Biochemist: The target is a putative restriction endonuclease domain-containing protein from Streptomyces: MPPQRDTHWEITFDILEQLRTTYERRQLKTDVRIDLPGHLNGFASDVVALSPDAIKGEDGRWRYQDIEFVAEVISKATAANDYGVKKAVYATAGVPVYLIVDPYTGTWHLHTLPKEDEYRSVLSLDFGTPVDLTSTVVGLTLATDAFPRD

The starting design is a 70-residue minibinder: RRRRPEAYAVVEDGFFTLRRADGSALLRLATDSLSEEEVRALAAQTLSPEQLEAFNPVLDRFFDEEAAAQ

Structure prediction before any mutation:
Amino acid sequence: MPPQRDTHWEITFDILEQLRTTYERRQLKTDVRIDLPGHLNGFASDVVALSPDAIKGEDGRWRYQDIEFVAEVISKATAANDYGVKKAVYATAGVPVYLIVDPYTGTWHLHTLPKEDEYRSVLSLDFGTPVDLTSTVVGLTLATDAFPRD
Amino acid sequence: RRRRPEAYAVVEDGFFTLRRADGSALLRLATDSLSEEEVRALAAQTLSPEQLEAFNPVLDRFFDEEAAAQ
Repeated sequence: MPPQRDTHWEITFDILEQLRTTYERRQLKTDVRIDLPGHLNGFASDVVALSPDAIKGEDGRWRYQDIEFVAEVISKATAANDYGVKKAVYATAGVPVYLIVDPYTGTWHLHTLPKEDEYRSVLSLDFGTPVDLTSTVVGLTLATDAFPRD
Repeated sequence: RRRRPEAYAVVEDGFFTLRRADGSALLRLATDSLSEEEVRALAAQTLSPEQLEAFNPVLDRFFDEEAAAQ
């Protein structure tokens, strides 16, 4: 049986490692469920960066108001949700920075300026071009040249 | 020799949109969410000189028409 590449995890982990230059470990989450407006038992987010002031609510769960950054790495099973329903939910929640990373097309899509259920700015570029977040609350640049493609 | 992608800009559906030659959107930015100064700063920070050359005339026309309508 040929070895299998876990492109999804490799990208997820790479993003987490880069975020560590600005975020403490306790601020970073992977595969985490956070209740979002209108979505009890919501979906799991691949990468979440929380405010340094983030606290758990009385239910023991992180609050969507404390989210500074979300990244979703596309898989075949989840692509329609990441580009559609999840995007609208993150915008409604006021998530200031939402990054979709698509290893099938070799592109990333940076969504900022949330208003109501949409993002008012979308930048879509190829892997190899860094994601410039220096003007956002995240405050760093993510390299994408090492992201594997499917 | 090799064909280089060209970018072109348009205002559509309430967005400044910069597209690649194949029609895919590279940048979409709502026309009413940022001031002219903010739009130009974002574009200058984000786009290559070639992309700016395509984008700036659309910004110029839009904001000139907006000012004239005041």

Where do they meet?

Structural biologist: The binder's third strand pairs with a target strand, with Leu26, Arg28 and Ala30 making backbone hydrogen bonds to target Ser124, Val122 and Arg120. The binder's first helix reaches target Leu123 and Ser135. All structures and binding changes here are computed, and none is confirmed by measurement.

Biochemist: With that design as the reference, what follows from mutating binder arginine 20 to tryptophan, alanine 30 to tyrosine and serine 33 to tryptophan?

Structural biologist: Probably much weaker engagement, with no reliable pose. Arg20 hydrogen-bonds to the target's Ser124 backbone, and Ala30 and Ser33 lie against its Arg120. Large rings may crowd these places.

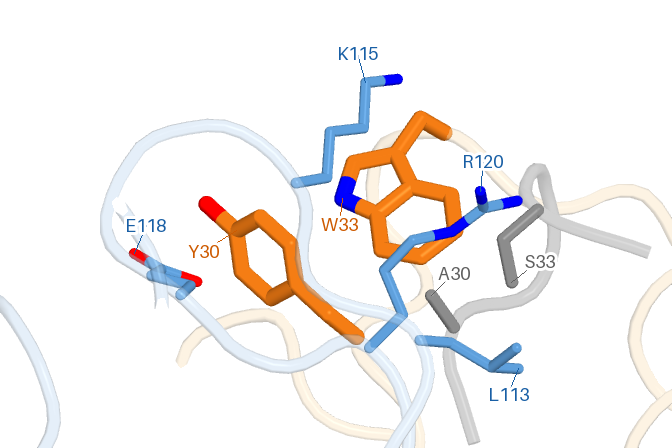
Alanine 30 to tyrosine and serine 33 to tryptophan near target Glu118 and Arg120, with old side chains gray, new ones orange and target residues blue. Dashes in these pictures mark polar contacts in a single prediction; only those that persist from model to model count as bonds in the text.

Biochemist: Good or bad for binding: arginine 20 to aspartate, leucine 27 to arginine and leucine 34 to lysine?

Structural biologist: Very bad, as predicted; the placement becomes uncertain. Those leucines cover target Leu123 and Leu113, which plausibly suit charged partners poorly, though the change at 20 could also contribute.

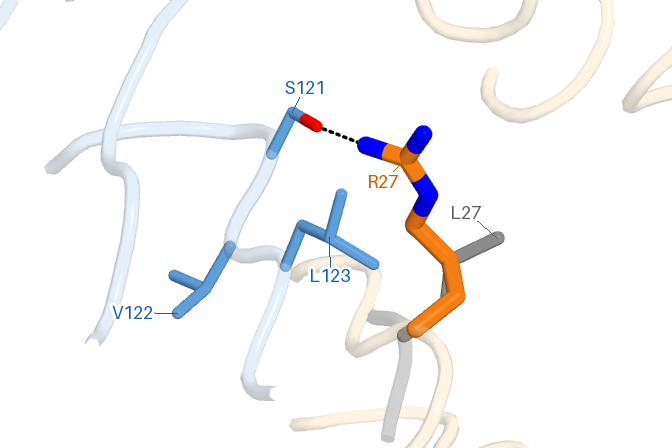
Leucine 27 to arginine near target Val122 and Leu123.

Biochemist: Does leucine 29 to threonine give better affinity than the reference?

Structural biologist: No, far poorer predicted affinity. Leu29, in the pairing strand, rests on target Ser121, and this mutation alone leaves no dependable pose. Threonine may be too short or too polar.

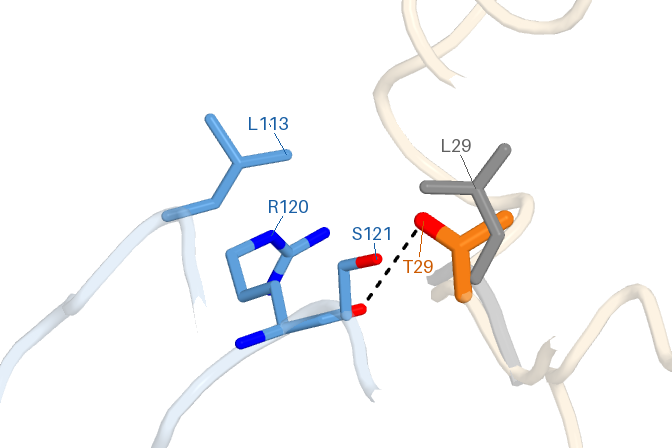
Leucine 29 to threonine near target Leu113 and Ser121.

Biochemist: What about leucine 29 to alanine?

Structural biologist: Probably much weaker engagement, again without a settled pose. Alanine is nonpolar, so leucine's size seems to matter beside target Ser121.

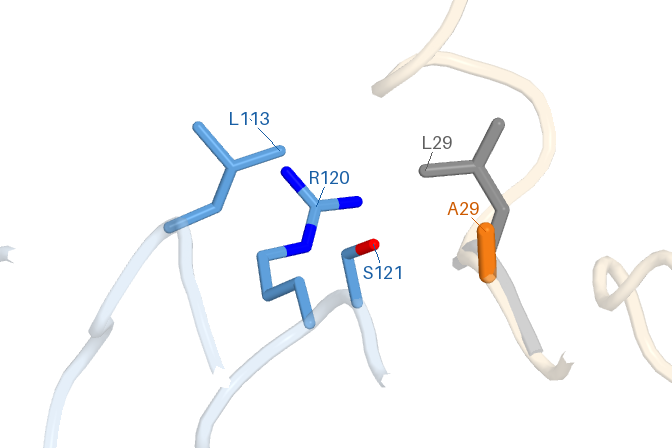
Leucine 29 to alanine near target Leu113 and Ser121.

Biochemist: Are leucine 26 to phenylalanine, alanine 30 to glutamine and glutamine 45 to asparagine good or bad?

Structural biologist: Very bad for predicted binding, and the arrangement is unresolved. Phenylalanine adds bulk where Leu26 meets target Leu125, glutamine does so beside target Arg120, and asparagine may fall short of Gln45's hydrogen bond to target Ser135. Any could be responsible.

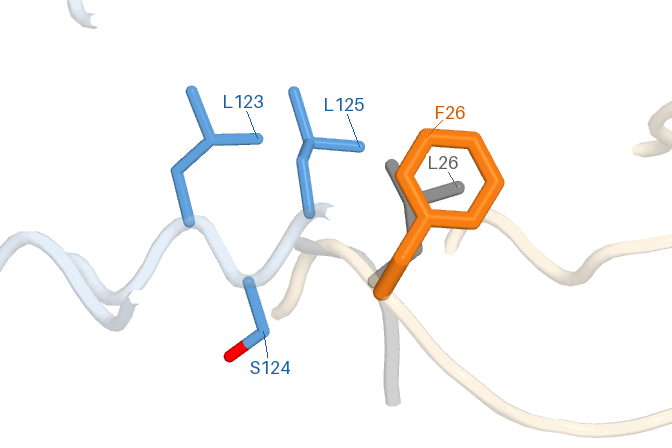
Leucine 26 to phenylalanine near target Ser124 and Leu125.

Biochemist: Do alanine 25 to methionine and leucine 27 to lysine improve affinity?

Structural biologist: No, the computed affinity is far poorer, with no credible pose. Loop residue Ala25 only grazes target Ser124. I suspect the charge placed against target Leu123, though lysine isn't tested alone.

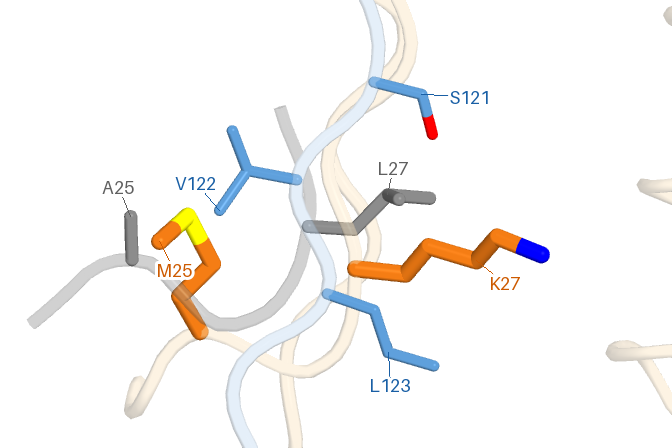
Leucine 27 to lysine and alanine 25 to methionine near target Val122 and Leu123.

Biochemist: Predict the consequence of glutamine 45 to tyrosine.

Structural biologist: Probably much stronger engagement, making this the reference. This helix position exchanges its hydrogen bond to target Ser135 for bonds to Asp132 and Thr134, which a long, rigid side chain tipped with a hydroxyl seems well suited to reach. The binder's loop adjusts too: Ser33 gains a backbone hydrogen bond to target Arg120, Leu34 shifts from target Leu113 to Arg120, and Asp32 loses its salt bridge to that arginine.

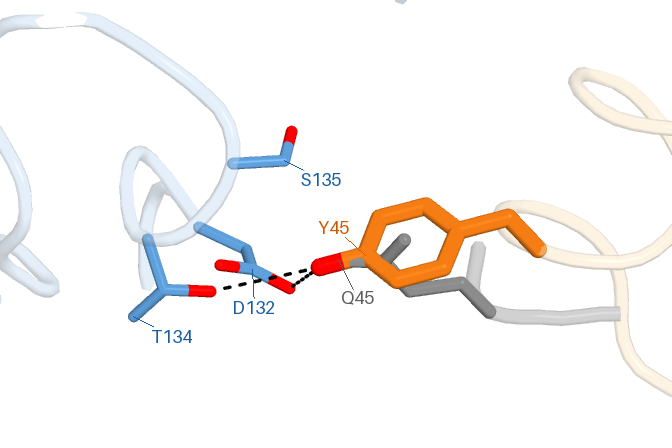
Glutamine 45 to tyrosine near target Asp132, Thr134 and Ser135.

Biochemist: Good or bad: arginine 19 to tyrosine, leucine 27 to proline and tyrosine 45 to glutamine?

Structural biologist: Very bad in the prediction, with no trustworthy pose. Arg19 has no steady target contact, but the variant gives up the tyrosine that bonds to target Asp132 and Thr134, and proline may distort the strand over target Leu123.

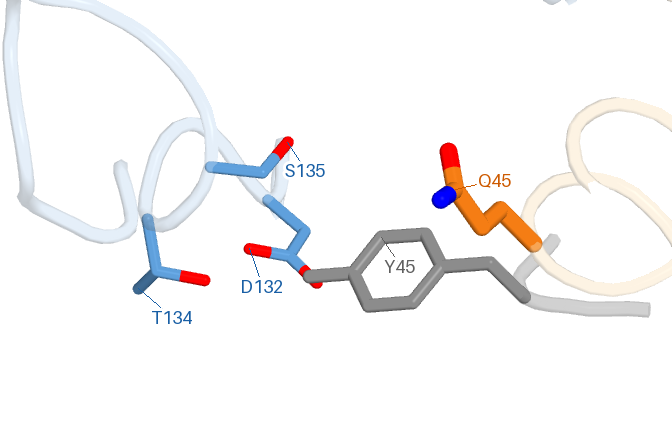
Tyrosine 45 to glutamine near target Asp132 and Thr134, with the variant laid onto the reference pose.

Biochemist: Is affinity better with alanine 25 to proline and alanine 30 to arginine?

Structural biologist: No, it is expected to be far poorer, and the binder finds no clear position. Proline could strain the loop near target Ser124, while arginine adds bulk and charge beside target Arg120. This variant can't separate them.

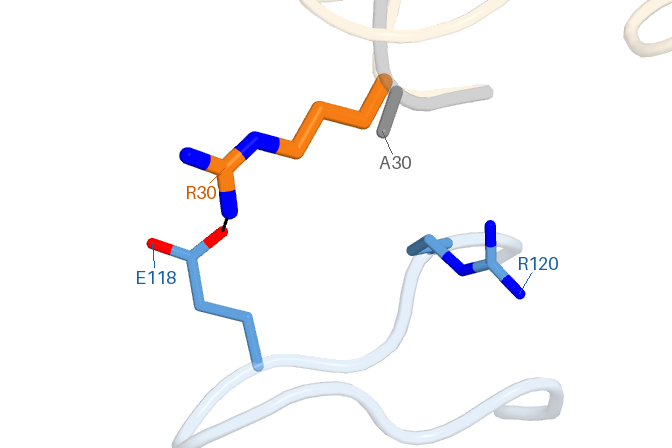
Alanine 30 to arginine near target Glu118 and Arg120.

Biochemist: What follows from alanine 25 to serine, leucine 29 to valine and alanine 30 to asparagine?

Structural biologist: Probably much weaker engagement, with the pose in doubt. Valine shortens the side chain facing target Ser121, echoing threonine and alanine, although the other mutations may share the blame.

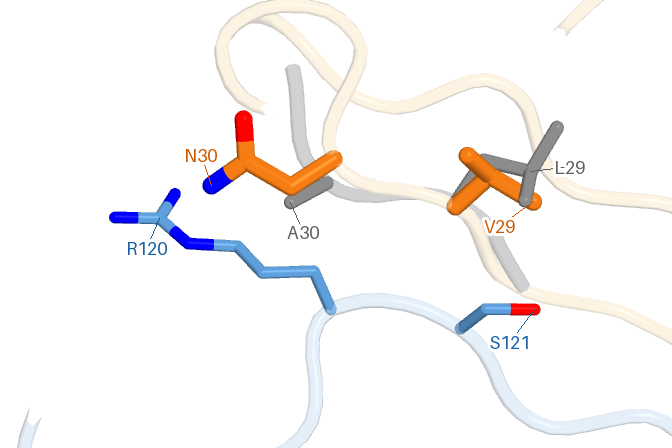
Alanine 30 to asparagine and leucine 29 to valine near target Arg120 and Ser121.

Biochemist: Are arginine 20 to glutamine, leucine 34 to tryptophan and threonine 46 to tyrosine good or bad?

Structural biologist: Very bad for modelled binding, despite new contacts. Thr46 touches target Leu123; Tyr46 also reaches Trp108, Leu125, Thr129 and the Asp132 backbone. Trp34 leaves target Arg120 for Leu113 and Ser121, and binder Asp32 regains its salt bridge. But Gln20 loses the bond to target Ser124, binder Leu26 leaves Leu125, and binder Ser33 releases Arg120. The larger rings may gain contacts by unsettling others.

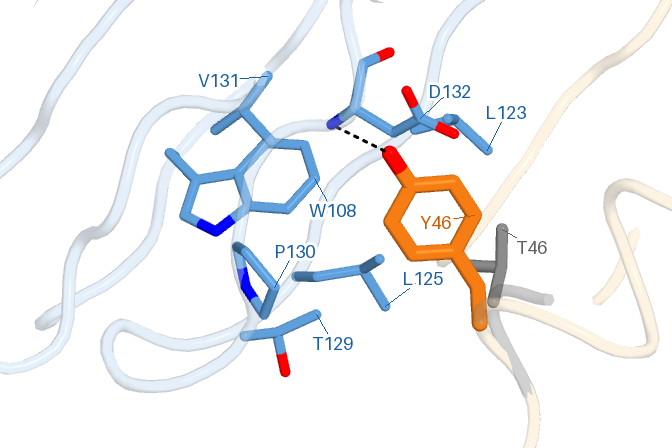
Threonine 46 to tyrosine near target Trp108, Leu123, Leu125 and Asp132, with the old binder laid onto the new pose.

Biochemist: Do leucine 26 to isoleucine and arginine 28 to glutamine beat the reference?

Structural biologist: Yes, predicted affinity is better, and both carry forward. Their backbone bonds to target Ser124 and Val122 persist, while position 26 stops leaning on target Leu125. The contacts don't explain the gain, though isoleucine's preference for strands might help.

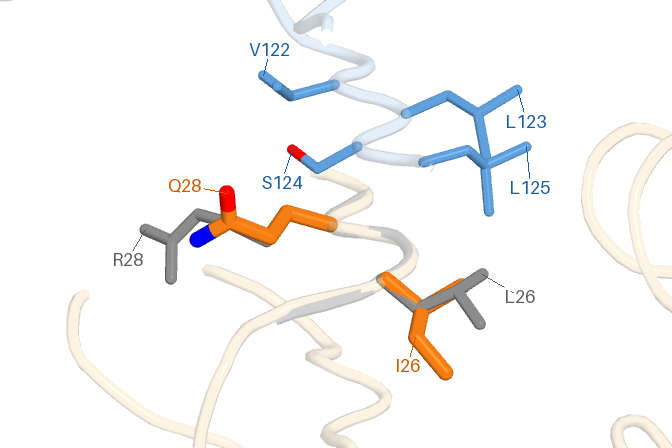
Leucine 26 to isoleucine and arginine 28 to glutamine along target Val122 to Leu125.

Biochemist: What does threonine 17 to isoleucine do?

Structural biologist: It probably weakens engagement greatly. Neither side chain, on the second strand, steadily touches the target. Binder Ser33 stops resting on target Arg120, but that hardly explains so large a drop.

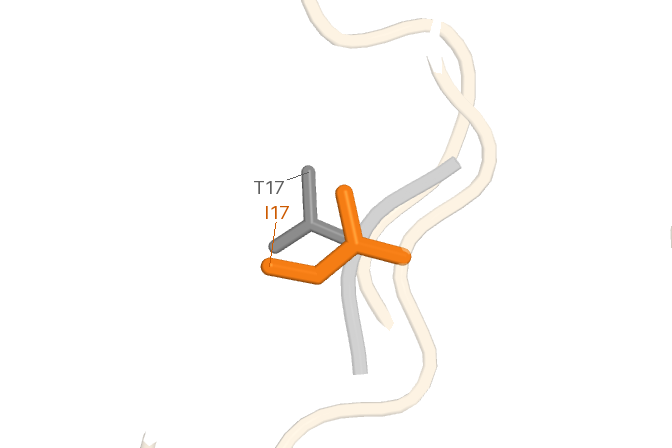
Threonine 17 to isoleucine, with no target residue close enough to draw.

Biochemist: Good or bad: phenylalanine 15 to tryptophan, alanine 30 to arginine and alanine 54 to valine?

Structural biologist: Good, by prediction, and this becomes the reference. On the second strand, Phe15 only brushes target Arg120, whereas Trp15 lies against it. Arg30 keeps its hold on Arg120 and adds a salt bridge to target Glu118. Position 54, in the second helix, stays out of contact, and binder Ser33 loses touch with target Lys115. No mutation earns sole credit, but arginine's earlier failure may reflect the accompanying proline or the different background.

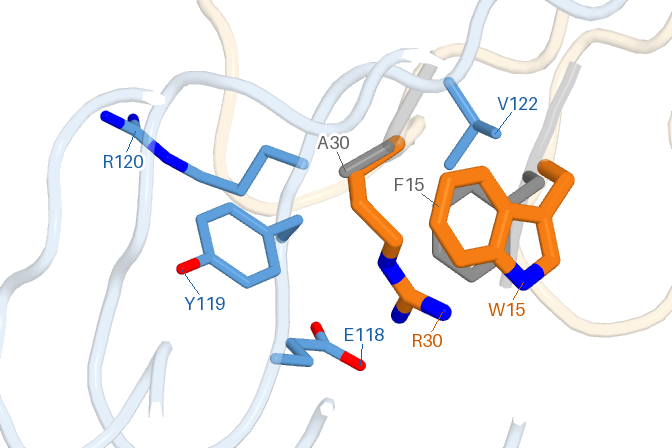
Alanine 30 to arginine and phenylalanine 15 to tryptophan near target Glu118 and Arg120.

Biochemist: Does affinity rise with arginine 20 to phenylalanine, alanine 25 to glutamate and leucine 34 to tyrosine?

Structural biologist: No, it is predicted to fall sharply, and no convincing pose emerges. Positions 20 and 25 merely skim target Ser124 in the reference, while Leu34 sits against target Arg120. A ring may fit poorly there, but the cause is unclear.

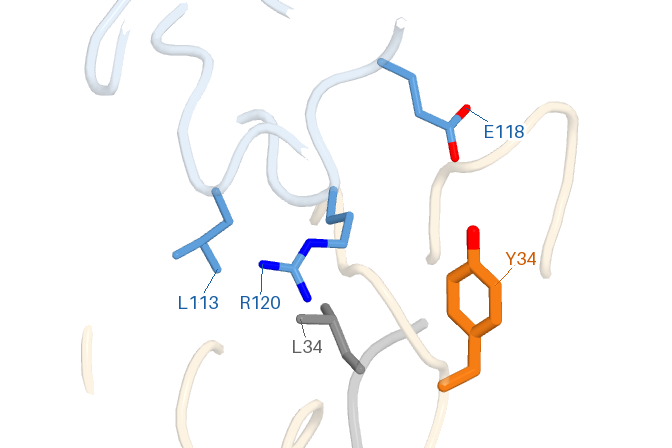
Leucine 34 to tyrosine near target Leu113 and Arg120, with the variant laid onto the reference pose.

Biochemist: Predict the effect of alanine 25 to leucine, isoleucine 26 to threonine and leucine 29 to glutamate.

Structural biologist: Probably much weaker engagement. Leu25 gains contact with target Leu125, Thr26 keeps the backbone bond to Ser124, and Glu29 still reaches Ser121. Yet binder Ser33 loses its bond to target Arg120, Leu34 leaves that arginine, and Tyr45 loses its bond to Asp132. A more polar strand may seat less well.

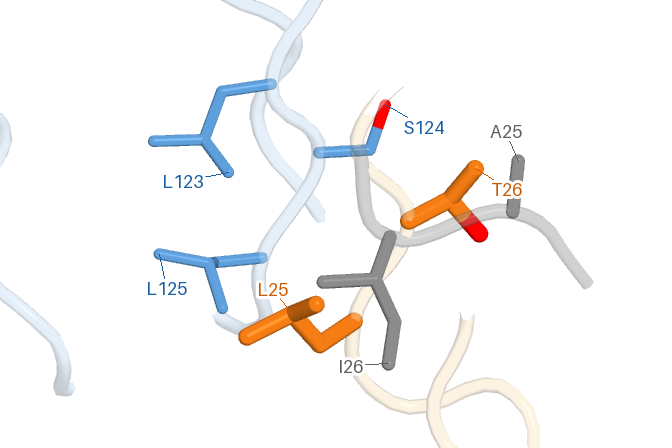
Isoleucine 26 to threonine and alanine 25 to leucine near target Ser124 and Leu125.

Biochemist: Which design is best overall?

Structural biologist: The one carrying Trp15, Ile26, Gln28, Arg30, Tyr45 and Val54, predicted to bind far better than the start, with a confidently modelled interface: RRRRPEAYAVVEDGWFTLRRADGSAILQLRTDSLSEEEVRALAAYTLSPEQLEVFNPVLDRFFDEEAAAQ

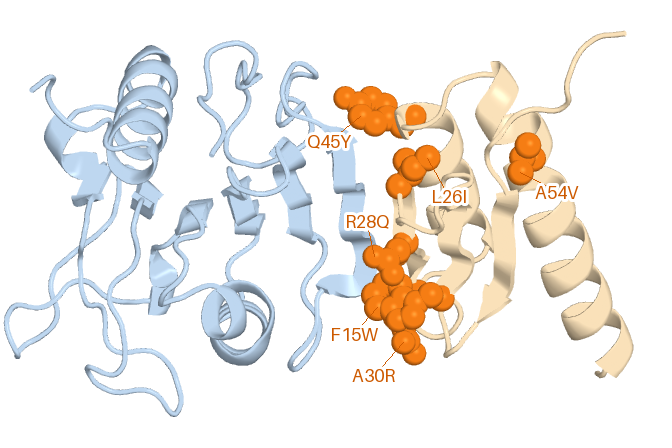
The final complex, with the target pale blue, the binder pale orange and side chains differing from the start as orange spheres.

Biochemist: What does this target want from a binder?

Structural biologist: The predictions favor a strand paired through binder positions 26, 28 and 30, with leucines at 27 and 29 against target Leu123 and Ser121. The clearest single gain is tyrosine at 45, hydrogen-bonding to target Asp132 and Thr134. Binder Trp15, Arg30, Ser33 and Leu34 surround target Arg120, with Arg30 also pairing with Glu118, while binder Leu42 and Thr46 cover target Leu113 and Leu123. Isoleucine 26, glutamine 28, tryptophan 15 and arginine 30 are supported only in combinations.

The predictions argue against shortening Leu29 or putting isoleucine at 17. Less certainly, since other mutations accompany them, they disfavor charge or proline at 27, replacing Arg20, and large rings at 33, 34 or 46.